Edits to a minibinder against a bacterial HTH-like domain-containing protein

Target, an HTH-like domain-containing protein (possibly one domain of it): MTEKDLGKILKEMHDKAEEGFESTNILLFGIEFAQIILKQNYKSTNIVRASGLHPSYSIELRKGVKLSKFVRPI

Starting minibinder, 77 residues: SELEEHRVTRRALDLARSYLPPPGSSRAEERRARRAGFAEAVRRFGSQLSEAMLQVLSFAEDYEVIPEEEFIARLNQ

The predicted pose of the binder on its target:
């Protein structure tokens, strides 16, 4: 699974969000994919660039990766 | 500080975990308990938690807490 693959998934999760919850879904993506991102040493900026979403979303993505030590999706 | 934020977050999540029912409980019981535990964690520690953590706790029914002992075990692998 590449940064390009992750960017595609990120775009899909963002687009499925209810209005006003787009950044929340970015955060949740970071939690879900944190192990791949950290293990492969991928960069949040590259993943967001590959998604076509606004570059500032890399901040939320990185927050989600950091939270993955505390919680995981069911 | 980051260390203080980490410690407060761990305390809040330990409180939330204390609400979980015994193993073998129904999914509905577990969901209600997670909601109750996360709500109490927010009530008691919310002013000390990061905005990102507060967002995750608002969707509490979709997340489970990683116990500190599991986190430590994963670091040793």
């Amino acid at each position: 699974m590449t940064e390009k693959d992750l960017g595609k998934i990120l775009k899909e999760m963002h687009d499925k969000a209810e209005e006003g919850f787009e950044s929340t879904n970015i955060l949740l993506f970071g939690i879900e994919f944190a192990q791949i991102i950290l293990k492969q040493n991928y960069k949040s900026t590259n993943i967001v660039r590959a998604s076509g979403l606004h570059p500032s979303y890399s901040i939320e993505l990185r927050k989600g990766v950091k939270l993955s030590k505390f919680v995981r999706p069911i | 500080s980051e260390l203080e934020e980490h410690r407060v977050t761990r305390r809040a999540l330990d409180l939330a975990r204390s609400y979980l029912p015994p193993p073998g409980s129904s999914r509905a019981e577990e969901r209600r308990a997670r909601r109750a535990g996360f709500a109490e964690a927010v009530r008691r520690f919310g002013s000390q938690l990061s905005e990102a953590m507060l967002q995750v706790l608002s969707f509490a029914e979709d997340y489970e807490v990683i116990p500190e002992e599991e986190f430590i075990a994963r670091l040793n692998q």

The target site comprised helical residues S23, T24, L27, L28, I31, K63 and L67 to F70, strand residues V71 to P73, and loop residues E18, F21 and I74. All structures and binding outcomes here were predicted from modelled interfaces, and none was measured. The starting binder, which could not be placed reliably on the target, was the first parent sequence, meaning the best design so far.

1. When introduced into the binder, E61S improved predicted binding. The new loop serine only grazed target I74, and with no reliable earlier pose to compare, the contacts did not explain the gain. The edit was kept.

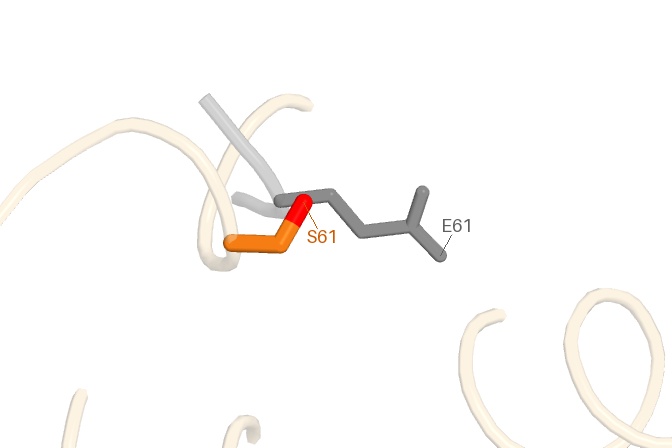
E61S, with the old side chain gray and the new one orange; target residues, blue in close-ups, were too distant to draw. Only one of the repeated predictions is pictured each time, with dashes for its possible hydrogen bonds; only those that persist from model to model count as bonds in the text.

2. In the Y63E variant, modelled binding was far weaker than in the parent sequence. The strand tyrosine had rested against target L28, I31, V71, R72 and P73, whereas glutamate left the binder without a dependable pose. This mostly nonpolar patch probably disfavored a carboxylate. The edit was dropped.

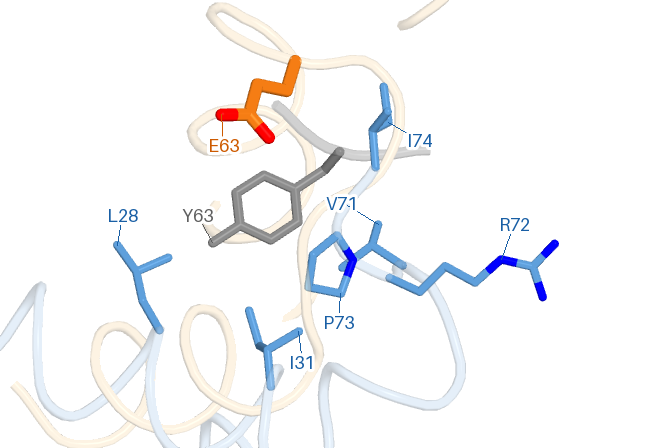
Y63E laid onto the earlier pose, with target L28, I31 and V71 to I74.

3. For S50N, the prediction was sharply reduced binding. The loop serine had only brushed target L67, yet with asparagine the binder's placement became uncertain. So light a contact did not account for the loss. Serine stayed.

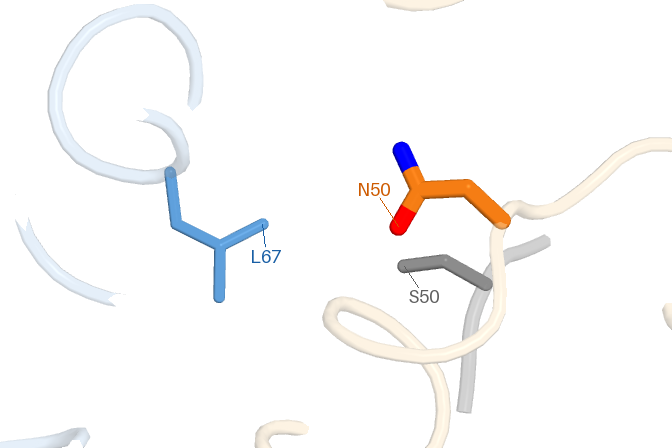
S50N beside target L67.

4. Introducing D62K greatly improved predicted binding. Both loop residues made a backbone hydrogen bond with target I74, but contacts shifted elsewhere. Binder R34 gained a salt bridge to target E18, binder Q55 a hydrogen bond to target S23, and binder V56 contact with target L28, while binder Y63 left target I31, R72 and P73. Removing the aspartate may have let the binder seat better. The edit was carried forward.

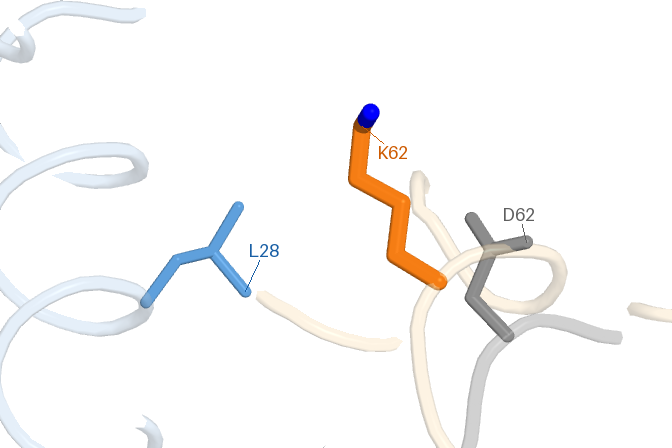
D62K with target L28.

5. The A52Q variant was predicted to bind more weakly than the parent sequence. In helix 3, glutamine met target L27, K63 and L67 as alanine had, but binder Q55 lost its hydrogen bond to target S23, and binder V56 left target L67. The longer polar side chain may have nudged the helix aside. Alanine was retained.

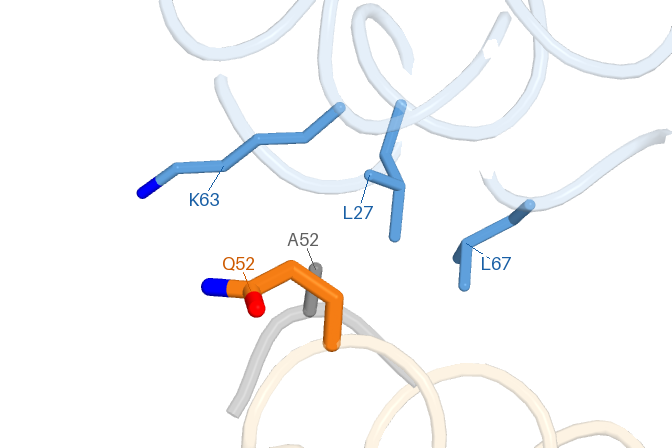
A52Q among target L27, K63 and L67.

6. The computed call on E5D was much reduced binding. This helix 1 position still touched target F70, and binder Y63 regained target I31. However, binder R34, A52 and Q55 lost their links to target E18, L27 and S23, respectively. Aspartate, shorter and less suited to helices, perhaps shifted the pose. It was discarded.

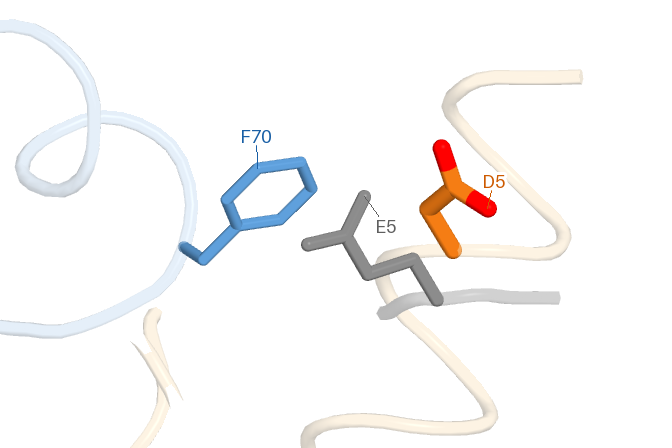
E5D beside target F70.

7. Placed in the binder's strand, Y63V improved predicted binding. Tyrosine had leaned on target L28 and V71, while valine only skimmed these and target R72 to I74. Binder A52 also left target K63, and binder Q55 left target S23 and L27. The thinner contacts did not explain the gain, but the ring was evidently dispensable. Y63V joined the parent sequence.

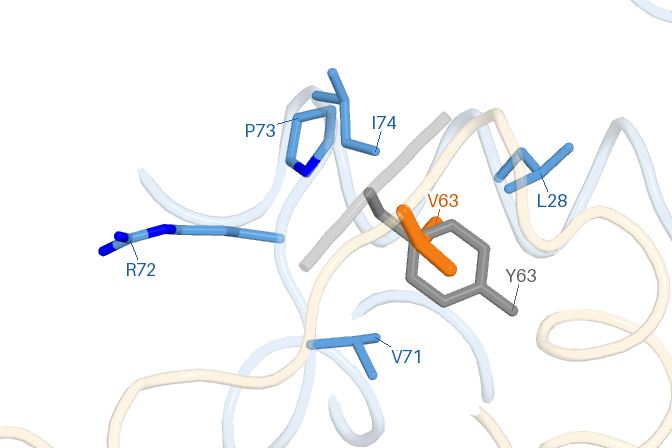
Y63V with target L28 and V71 to I74.

8. With L57Y, modelled binding was far weaker than in the parent sequence. Leucine in helix 3 had just reached target V71; tyrosine found no stable partner. Binder M53 lost target F70 and V71, and binder A52 traded target L27 for K63, suggesting that the ring displaced the helix. A new contact from binder T9 to target F70 and a salt bridge from binder E51 to target K63 did not compensate. Leucine stayed.

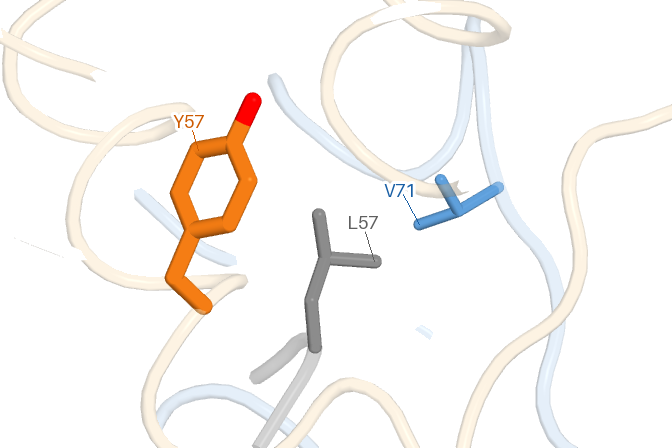
L57Y near target V71.

9. For E5Y, the prediction was enhanced binding. Tyrosine lay against target F70 as glutamate had, and no other contacts changed. An aromatic ring probably matched the phenylalanine better than a charged side chain did. The edit was kept.

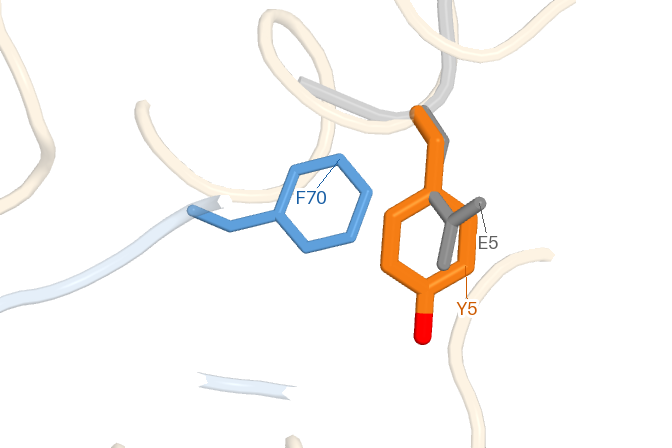
E5Y beside target F70.

10. Introducing K62W severely impaired predicted binding. Tryptophan kept the backbone hydrogen bond to target I74 and reached target L28, but binder R34 lost its salt bridge to target E18. Fitting the large indole may have strained the interface. Lysine was retained.

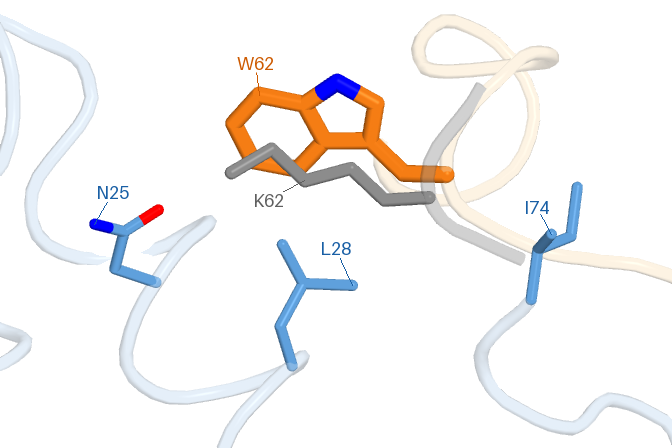
K62W with target N25, L28 and I74.

11. In the F59N variant, computed binding was weaker than in the parent sequence. The loop phenylalanine had covered target F21 and T24, whereas asparagine only grazed target T24 and L28. Binder Q55 recovered target S23 and L27, but the lost aromatic contact apparently mattered more. The edit was dropped.

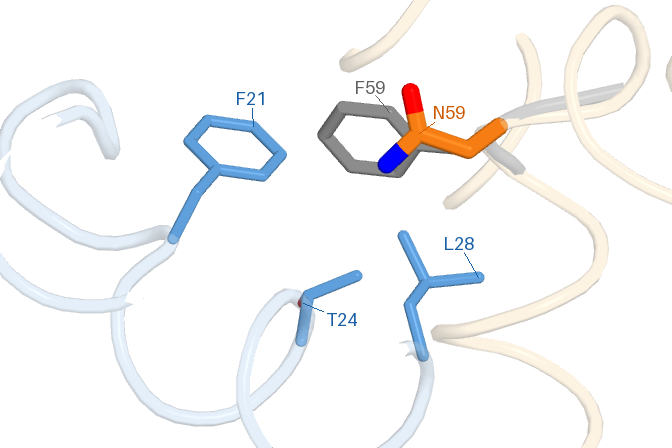
F59N with target F21, T24 and L28.

12. The predicted call on M53V was greatly reduced binding. From helix 3, methionine had spanned target L67, F70 and V71; valine reached only L67. This hydrophobic surface seemed to need a longer, more flexible side chain. Methionine stayed.

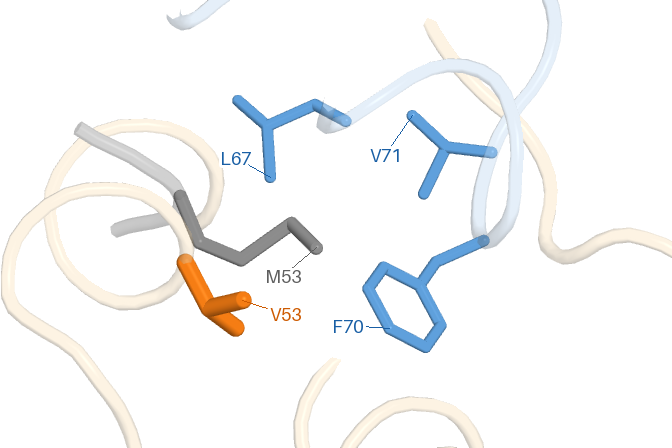
M53V with target L67, F70 and V71.

13. When introduced, Y5Q impaired predicted binding. Glutamine still touched target F70, binder Q55 regained target S23 and L27, binder V63 settled against target V71, and binder R74 moved away from the like-charged target R72. A loss despite these changes suggested that the ring against target F70 was valuable. Tyrosine was retained.

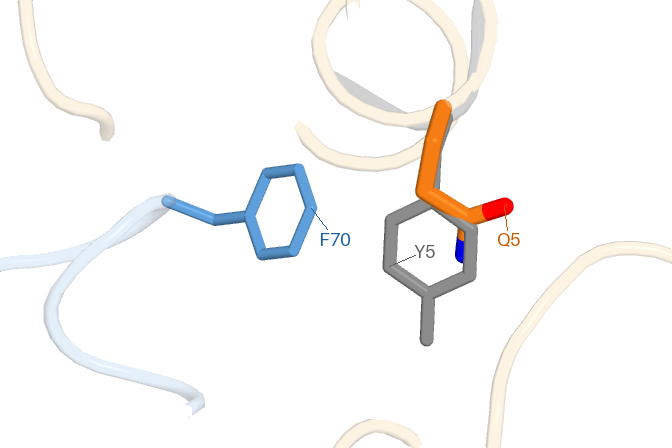
Y5Q beside target F70.

14. The R27H variant was predicted to bind about as strongly as the parent sequence. Arginine in helix 2 had scarcely reached target E18, and histidine made no lasting contact, consistent with a peripheral position. The edit was not kept.

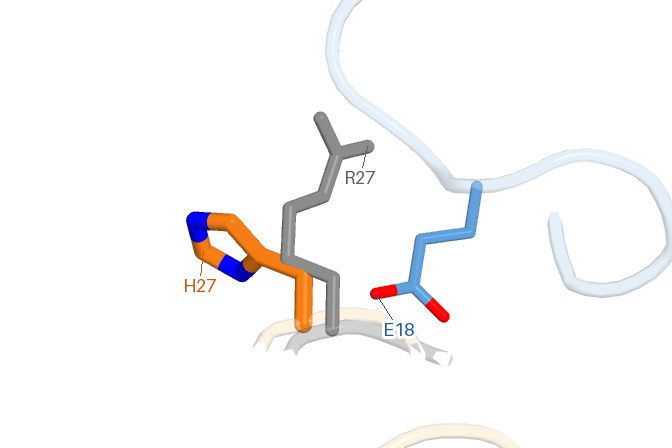
R27H near target E18.

15. For H6N, the prediction was essentially unchanged binding. Both side chains met target F70 from helix 1, and binder E2 now touched it too. The contact apparently did not depend on histidine's ring. The parent sequence stood.

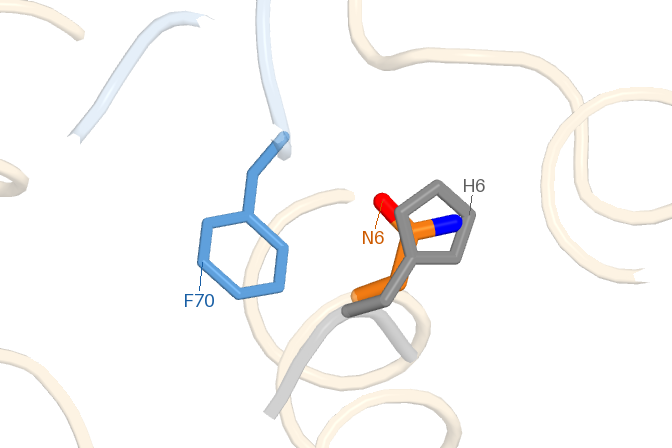
H6N beside target F70.

16. Introducing I66Y had little effect on predicted binding. This loop position kept its backbone hydrogen bond to target F70 and its contacts with target F70, V71 and R72. Tyrosine also reached target K69, and binder R74 drew away from target R72, without net benefit. Isoleucine stayed.

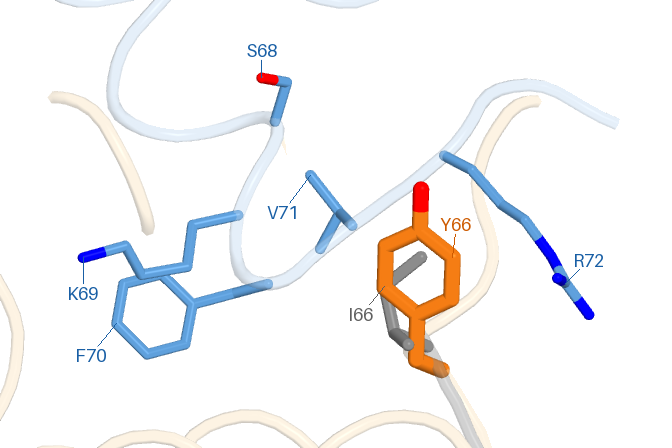
I66Y with target S68 to R72.

17. In the I66V variant, modelled binding roughly matched the parent sequence. Valine kept the backbone hydrogen bond and the contacts with target F70 and V71. It lost target R72, which binder P67 picked up. The backbone probably mattered more here than side-chain size. The edit was not adopted.

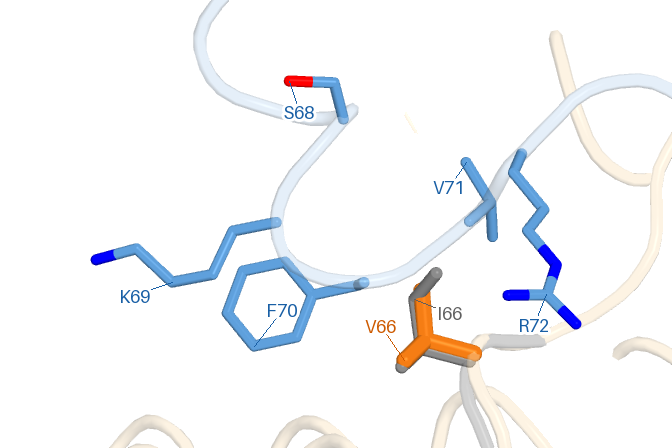
I66V with target S68 to R72.

18. The computed call on K62F was no appreciable change in binding. The backbone hydrogen bond to target I74 persisted, binder V56 gained target L67, and binder R34 lost its salt bridge to target E18. Positive charge at binder position 62 thus seemed unnecessary, and loss of that bridge alone was unlikely to explain K62W. Lysine stayed.

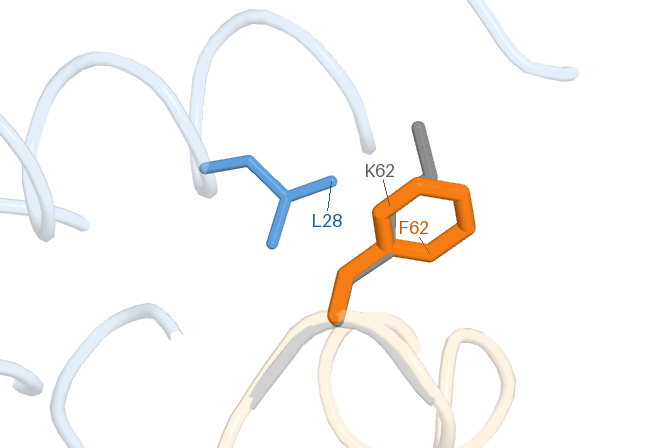
K62F with target L28.

The best design overall was E5Y/E61S/D62K/Y63V, from variant 9. It had a confidently modelled interface and was predicted to bind far better than the start.

Final sequence: SELEYHRVTRRALDLARSYLPPPGSSRAEERRARRAGFAEAVRRFGSQLSEAMLQVLSFASKVEVIPEEEFIARLNQ

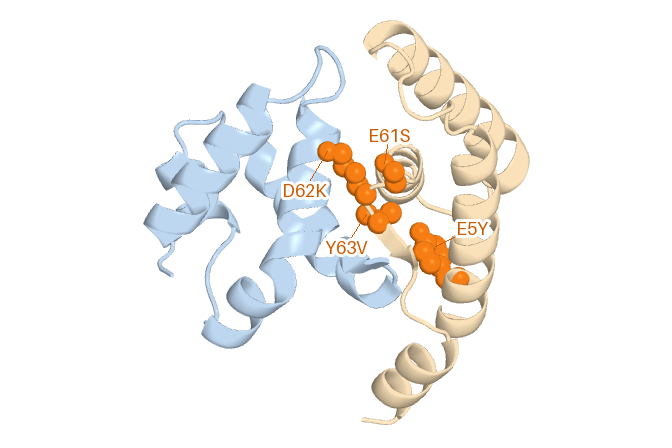
The final complex, with the target pale blue, the binder pale orange and the E5Y/E61S/D62K/Y63V side chains as orange spheres.

The predictions favored nonpolar cover for the target's hydrophobic surfaces: an aromatic ring at binder position 5 against target F70, a long methionine at 53 across target L67, F70 and V71, a small alanine at 52 beside target L27, and phenylalanine at 59 on target F21 and T24. Binder K62, E64 and I66 ran along the target's terminal stretch, making backbone hydrogen bonds to target I74, R72 and F70, respectively. There, lysine or phenylalanine served at binder position 62, valine did best at 63, and isoleucine, valine or tyrosine all suited 66. Salt bridges joined binder E2 to target K69, binder R34 to target E18, and binder E64 and E70 to target R72, though none was edited directly.

The predictions disfavored acidic residues at binder positions 5 and 61 to 63, extra bulk from glutamine at 52, tyrosine at 57 or tryptophan at 62, a short valine at 53, and asparagine at 50 or 59.